# Tuning an antibody against L-ectoine synthase

An arginine on a loop of Gordonia neofelifaecis L-ectoine synthase marks this site, offering a positive charge, hydrogen-bond donors and a flat face for packing. The binder is an antibody Fv. Every structure and outcome here is a model's prediction, untested by experiment.

Target sequence: MIVRSTGEISGTDREVHGETWVSKRIILADDGVGFSHHETTVEPNTETPLHYPDYIEAVWLIDGRGTLVDRDNHRTYRLEPGTMYLLDGHERHSIIAKTTLRMYCVFAPAVPPRAAE

Starting antibody: VH: DVQLQESGPSLVKPSQTLSLTCSVTGDSINSGFYSWIRKFPGNRLEYMGYVDDDGDTSYNPSLKSRISITRDTSKNQYYLDLNSVTTEDTATYYCANTLTYYWGQGTLVTVSA VL: DIVLTQSPATLSVTPGNSVSLSCRASQSVNGFLHWYQQKSHESPRLLIKYASELESGIPSRFRGRGRGTRFRLSINSVETEDFGMYFCQQDYFSKVTFGGGTKLEIK

Modelled complex:
């Protein structure tokens, strides 16, 4: 059984910073369970382009408002609390944060330690 | 088919506001990101900004004090206003959808006294 | 600002020969690099998206490649309709930027 909190992860090597986001990585490849689980915060008034060609990602938006841009299929989706999306086609996408976004992210296969998202 | 058509004056005097309209047919401007791009003499392209599906805007920082992009969803049109123009603003202006890569035909705007 | 530097500025070629155009970014754009063609009196046309993906309807003689900061557009066996301007564009950073262009002209 593994139990971790975001409070104990803060300031450790499980906290990863991108230009517009912070990821607190609760479960990583070294935990040996085949997936990773992150809490990610995105700064308000940002656009973050992303592409994970080697991973499937599921995202649950917990707080905030923004827009998900599917760059491969030329579609947009509103991001609001309760929105879930799954990148099962490895889609190139952008996250437009209109407020601070807080989201839970699951990757399969698991992300290695200290990898960028 | 989606079509974008620019309209507005071809000649603007220095210090005035350049105002252009983009008319969109075959798609709703509520469902995409619509932008303005200009091409200077000498073939340099500059991205000016966009209006998104919620009506929020994002502007090129080099233009931020002079540019306004607005829309009228009932007419399916969006607009460019560029304040305090100089001869350096002489360019061909394009409207475009940044998600689907459709561009308008472009309209030449000359800024001269 | 992310500067995209295209070279050469002008490239003269005899139809039937192959050419390669260069685009260099001042920092990594993570493959968010696109190529456009613009002929006289026409709007820009997307050729290649994401460094290497051929846009639907574009002839297979066009090929893109590159990684990091260095990107190339190749045209195998140039045809007379290929003459015109070629631009690279990045949209990895919020300020979208374009390269200065390469003019492809008949030798």
């Amino acid at each position: 059984m593994i139990v971790r909190s975001t409070g104990e992860i803060s300031g450790t090597d499980r906290e990863v910073h991108g230009e517009t986001w912070v990821s607190k990585r609760i479960i990583l490849a070294d935990d040996g369970v085949g997936f990773s689980h992150h809490e990610t915060t995105v700064e308000p008034n940002t656009e973050t382009p992303l592409h994970y060609p080697d991973y499937i990602e599921a995202v649950w938006l917990i707080d905030g408002r923004g827009t998900l841009v599917d760059r491969d299929n030329h579609r947009t989706y509103r991001l609001e609390p309760g929105t879930m999306y799954l990148l099962d086609g490895h889609e190139r996408h952008s996250i437009i944060a209109k407020t601070t976004l807080r989201m839970y992210c699951v990757f399969a296969p698991a992300v290695p330690p200290r990898a960028a998202e | 088919d989606v079509q974008l058509q620019e309209s507005g004056p071809s000649l603007v005097k220095p210090s005035q506001t350049l105002s252009l309209t983009c008319s969109v047919t075959g798609d709703s401007i509520n469902s995409g990101f619509y932008s303005w791009i200009r091409k200077f003499p000498g073939n340099r392209l500059e991205y000016m900004g966009y209006v998104d599906d919620d009506g929020d805007t994002s502007y090129n920082p080099s233009l931020k004090s002079r540019i306004s992009i607005t829309r009228d969803t009932s007419k399916n049109q969006y607009y460019l206003d560029l304040n305090s123009v100089t001869t350096e603003d002489t360019a061909t202006y394009y409207c475009a959808n940044t998600l689907t890569y459709y561009w308008g035909q472009g309209t030449l705007v000359t800024v001269s006294a | 600002d992310i500067v995209l530097t295209q070279s050469p500025a002008t490239l003269s070629v005899t139809p039937g020969n192959s050419v390669s155009l260069s685009c260099r970014a001042s920092q990594s754009v993570n493959g968010f690099l696109h190529w456009y063609q613009q002929k006289s009196h026409e709007s820009p046309r997307l050729l290649i998206k994401y460094a290497s993906e051929l846009e639907s309807g574009i002839p297979s003689r066009f090929r893109g490649r590159g990684r990091g900061t260095r990107f190339r557009l190749s045209i195998n066996s140039v045809e007379t309709e290929d003459f015109g301007m070629y631009f690279c564009q990045q949209d990895y950073f919020s300020k979208v930027t374009f390269g200065g262009g390469t003019k492809l002209e008949i030798k």

Numbering is sequential along each chain. Antibody residues carry HC (heavy chain) or LC (light chain), and unprefixed residues are the target's.

That arginine, R71, initially meets LC F32, LC Y50 and LC D91. Acidic CDR-H2 residues face R78 and K98, HC F33 rests on V69, T76 and I96, and CDR-H3 covers H74. Each mutant is built from and compared with the template, the best design so far.

## 1. What does HC D53N do in CDR-H2?

The mutant ranks about the same, so the template stays. Asparagine keeps aspartate's hydrogen bond to T76, suggesting that this contact needs no charge.

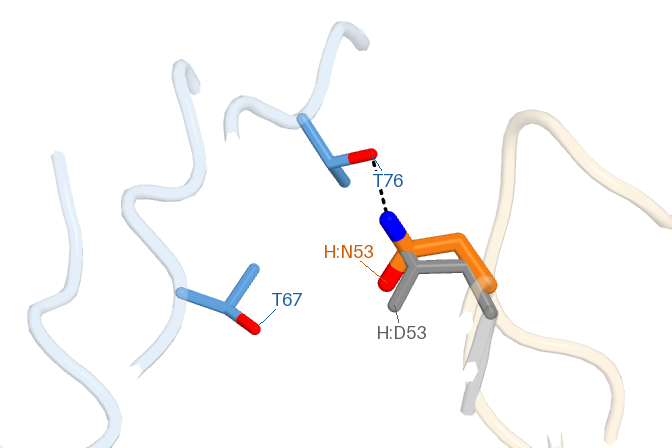
HC D53N near T67 and T76, with the old side chain gray, the new one orange and target residues blue. Dashes in these pictures mark polar contacts in a single prediction; the description keeps to bonds found in a majority of the models.

## 2. How do HC Y50I, LC F32L and LC Y50F fare together?

They leave the ranking essentially level and are set aside. HC I50 loses the hydrogen bond to E47, LC L32 keeps P49 but trades R71 for E47, and LC F50 packs against R71 and R92 without tyrosine's hydrogen bond. In the shifted pose, HC D53 gains a salt bridge to K98, so gains may offset losses.

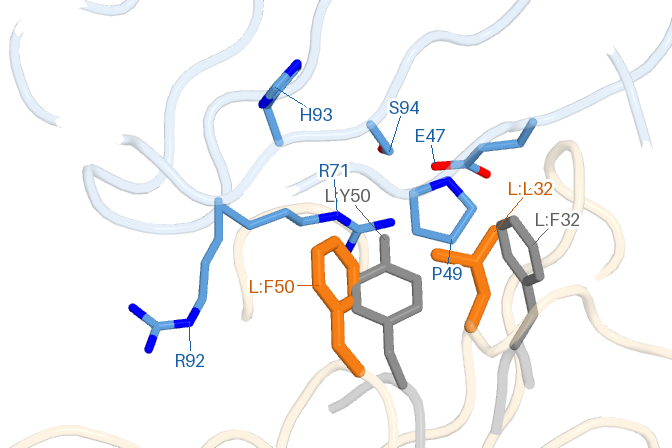
LC F32L and LC Y50F near E47, P49, R71 and R92, with the old binder overlaid on the new pose.

## 3. Does HC T100H suit CDR-H3?

It ranks worse and is dropped. Histidine preserves threonine's packing on H74 and adds a hydrogen bond to its backbone, but HC L99 loses contact with H74. The bulkier ring may displace a more useful neighbour.

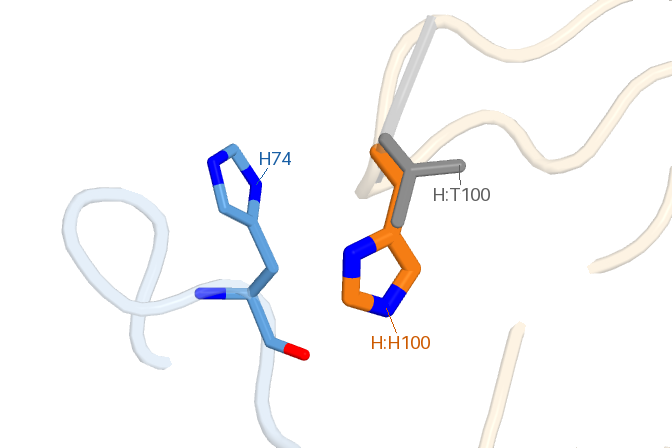
HC T100H beside H74.

## 4. What comes of LC D91E in CDR-L3?

The ranking barely moves, and the template stands. Both acids form a salt bridge with R71, which apparently accommodates either length.

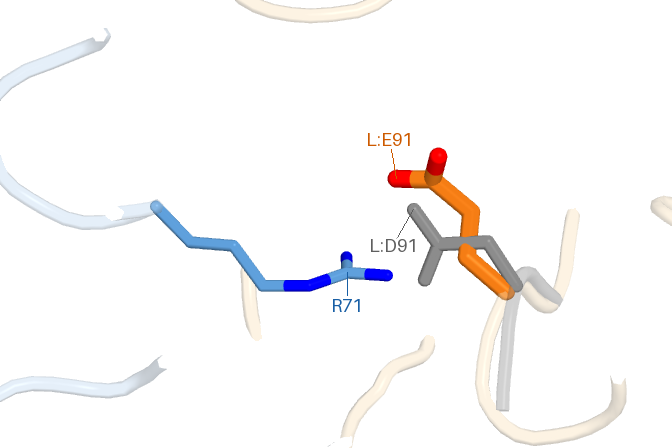
LC D91E beside R71.

## 5. And HC S31E in CDR-H1?

This mutant roughly ties with the template and is not kept. Serine and glutamate both merely graze T76, so the added charge probably finds no partner.

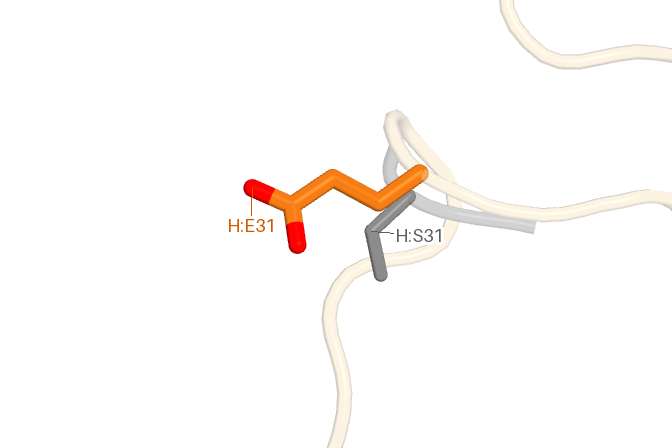
HC S31E, with no target residue close enough to show.

## 6. How does CDR-H1 take HC F33L?

It performs much like the template, which remains. Leucine retains V69 but gives up phenylalanine's packing on T76 and I96. Covering V69 may be enough here.

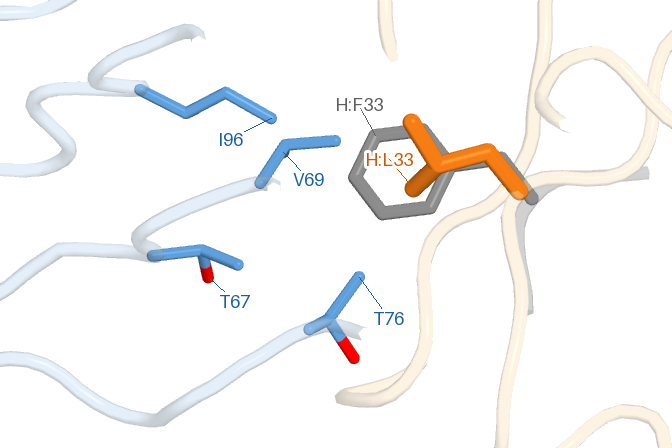
HC F33L near V69, T76 and I96.

## 7. What happens with LC F32Y in CDR-L1?

The mutant outperforms the template in silico and replaces it. The ring stays on R71 and leaves P49. Elsewhere, HC S31 and the HC G32 backbone gain hydrogen bonds to T76, and HC L99 reaches V69, while HC Y50 loses its bond to E47 and HC D53 its bond to T76. The benefit may come indirectly, from a reseated heavy chain.

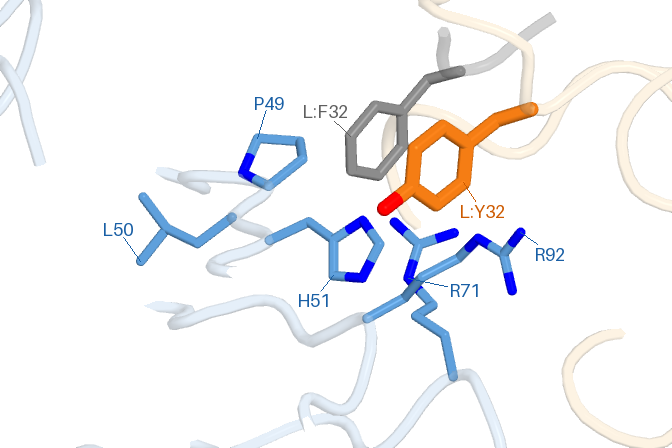
LC F32Y near P49, R71 and R92.

## 8. Where do HC D54Y, LC Y32E and LC S94E lead?

The trio ranks worse and is discarded. As the pose shifts, HC Y54 swaps salt bridges to R65, R78 and K98 for packing and hydrogen bonds to the G66 and L79 backbone. LC E32 abandons R71 and lies near the like-charged E47, while LC E94 loses serine's hydrogen bonds to E47. Poorer charge matching is plausible, though no single change can be blamed.

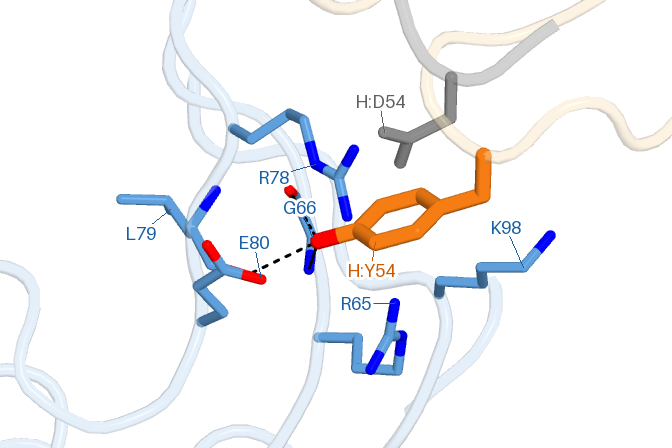
HC D54Y near R65, G66, R78, L79 and K98.

## 9. What about HC D27Y, HC S31Y and LC Y50S?

This combination ranks far worse, leaving the template in place. HC Y27 reaches R75 and T76 where aspartate had no lasting contact, and HC Y31 trades a hydrogen bond to the T76 backbone for packing on R78. LC S50 loses tyrosine's hold on R92 and the R71 backbone. The new rings may help drive the pose shift that takes HC F33 off V69 and T76.

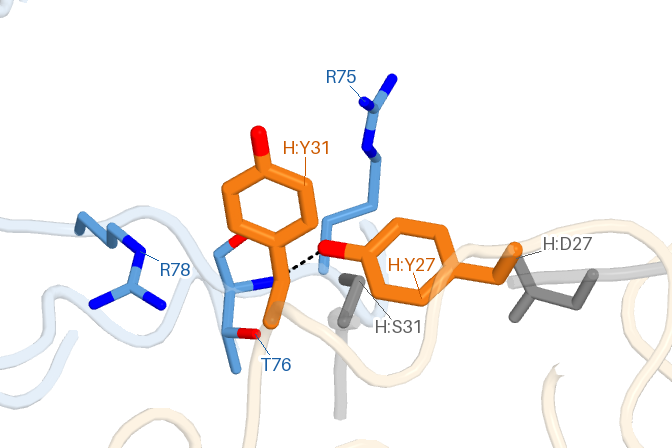
HC D27Y and HC S31Y near R75, T76 and R78.

## 10. How do HC D56E, HC Y101H and LC D91H compare?

Together they underperform in silico and are not adopted. HC E56 loses the salt bridges to R65 and K98, HC H101 only brushes H74 where tyrosine packed, and LC H91 turns from R71 to E47. The pose shifts, perhaps because three anchors loosen at once.

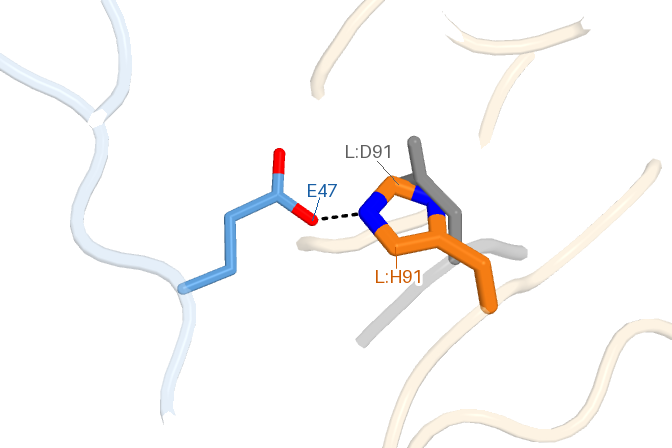
LC D91H beside E47, with the old binder overlaid on the new pose.

## 11. What follows from HC G32K, HC L99A and LC Y50V?

The mutant falls far below the template and is dropped. The antibody adopts a different pose: HC K32 leaves T76 for N45, I96 and K98, HC A99 leaves V69, H74 and R75 for P44 and N45, and LC V50 has no stable contact. Added bulk at one position and lost bulk at two may together spoil the original fit.

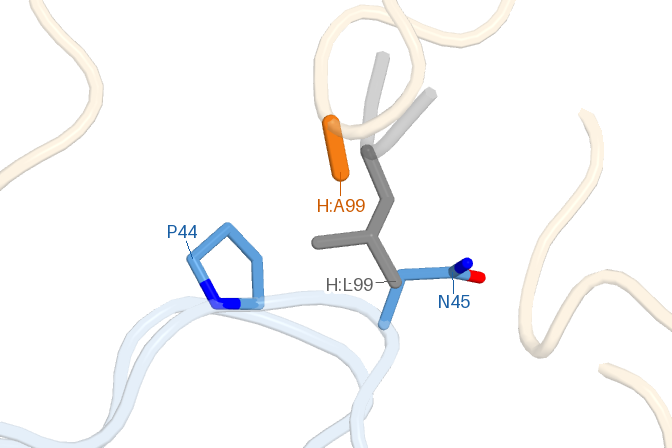
HC L99A near P44 and N45, with the old binder overlaid on the new pose.

## 12. What is the effect of HC L99G alone?

It ranks worse, so leucine stays. The backbone hydrogen bond to H74 survives, but packing on V69, H74 and R75 disappears. This patch seems to need a nonpolar side chain to fill it.

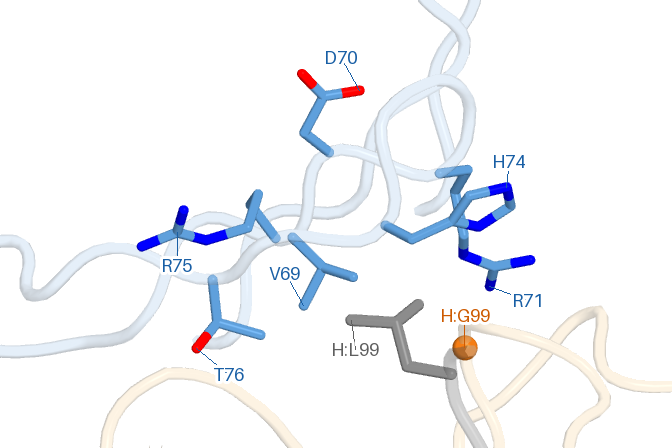
HC L99G near V69, H74 and R75.

## 13. How does CDR-H2 respond to HC D53H?

The mutant ranks better and becomes the template. Aspartate's hydrogen bond, by now to T67, gives way to one with T76. Histidine also packs along T76, Y77 and R78, and its backbone bonds to R78. Since asparagine made no difference earlier, ring packing probably matters more than removing the charge. The gain comes despite HC R71 nearing the like-charged R78.

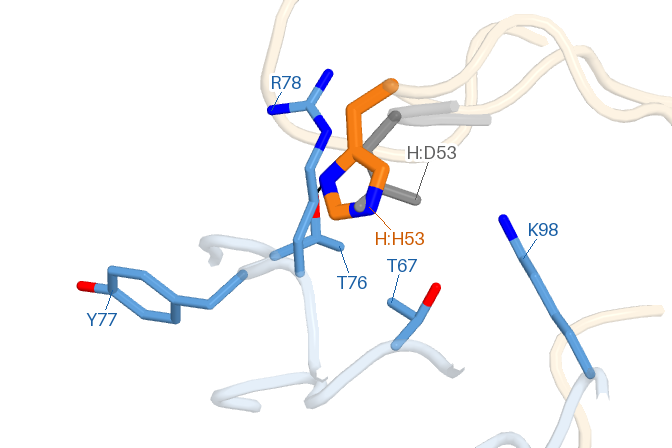
HC D53H near T67, T76, Y77 and R78.

## 14. What does one methyl group do in HC G32A?

The mutant underperforms in silico, and glycine is retained. Alanine only grazes H74 and T76, and the backbone hydrogen bond to T76 is lost, along with those from HC S31 to T76 and HC L99 to H74. The loop apparently needs glycine's small size or flexibility to sit close.

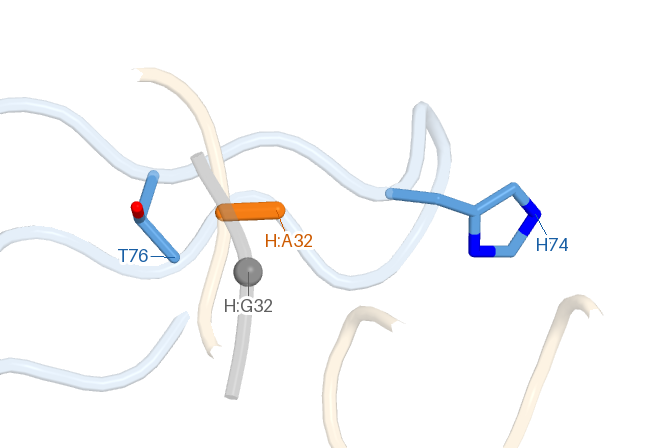
HC G32A near H74 and T76.

## 15. What do HC D54E, LC Y50N and LC D91Q yield?

They outperform the template in silico, and all three are carried forward. HC E54 keeps the salt bridges to R78 and K98. LC N50 loses the bond to the R71 backbone and scarcely reaches R92, while LC Q91 gives up the R71 salt bridge but keeps its backbone hydrogen bond. HC H53 lets go of R78, and HC R71 no longer crowds it. Relieved repulsion may help, but these mostly lost contacts do not clearly explain the gain, and no change can be credited alone.

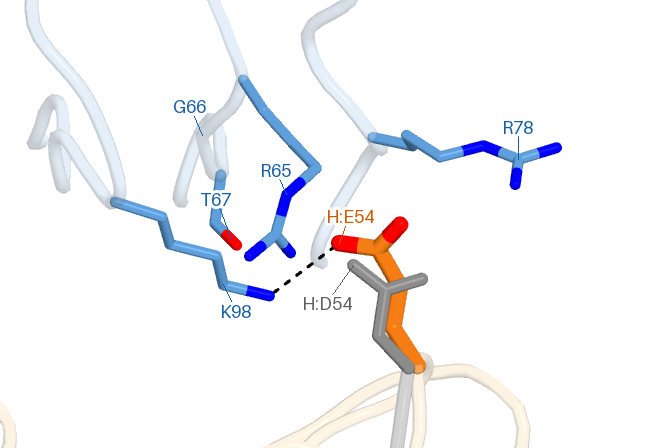
HC D54E near R65, R78 and K98.

## 16. What happens on reverting with LC Y32F?

The mutant ranks worse, so tyrosine stays. Phenylalanine touches more of the target, adding P49 and R92 to R71. The contacts do not explain the drop, but it agrees with the earlier preference for tyrosine.

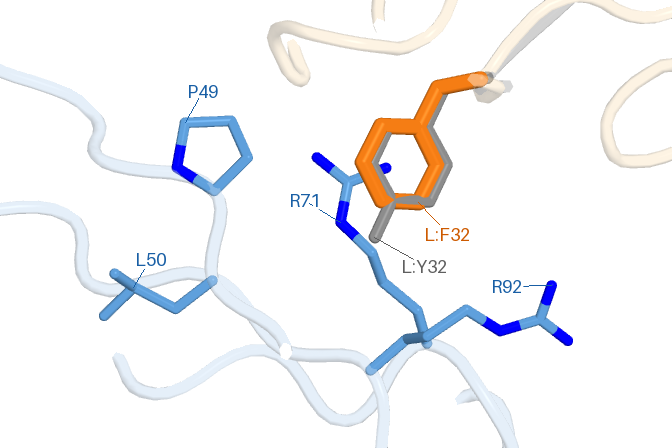
LC Y32F near P49, R71 and R92.

## What this target wants

The best design carries HC D53H, HC D54E, LC F32Y, LC Y50N and LC D91Q. It ranks far better than the start, with a confidently predicted interface.

Final antibody: VH: DVQLQESGPSLVKPSQTLSLTCSVTGDSINSGFYSWIRKFPGNRLEYMGYVDHEGDTSYNPSLKSRISITRDTSKNQYYLDLNSVTTEDTATYYCANTLTYYWGQGTLVTVSA VL: DIVLTQSPATLSVTPGNSVSLSCRASQSVNGYLHWYQQKSHESPRLLIKNASELESGIPSRFRGRGRGTRFRLSINSVETEDFGMYFCQQQYFSKVTFGGGTKLEIK

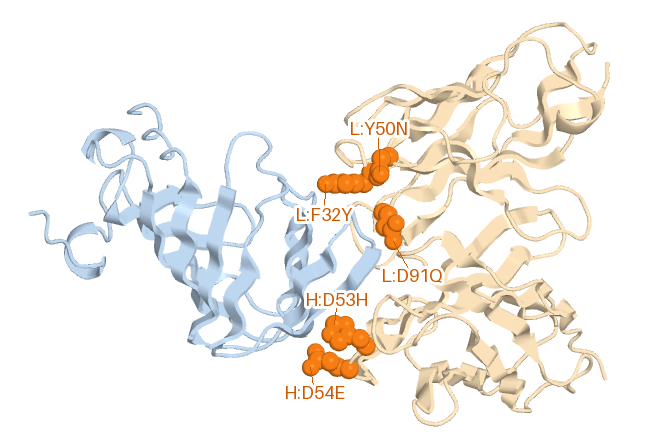
The final complex, with the target pale blue, the binder pale orange and side chains that differ from the start as orange spheres.

The predictions favor acids at HC 52, 54 and 56, facing the basic cluster of R65, R78 and K98. Along the T76 strand they favor histidine at HC 53 for packing and hydrogen bonding, with serine at HC 31 and glycine at HC 32 lying close. V69 and H74 suit nonpolar cover from HC L99, supported by HC Y101 and by phenylalanine or leucine at HC 33.

At R71, tyrosine is preferred at LC 32, while the ring at LC 50 and the acid at LC 91 appear dispensable in the right combination. LC E53 pairs with R92, and LC S94 hydrogen-bonds to E47.

The predictions disfavor enlarging HC G32, stripping HC L99 or placing histidine at HC 100. Less certainly, since the evidence comes from combined changes, they argue against acids near E47 and against losing the CDR-H2 salt bridges.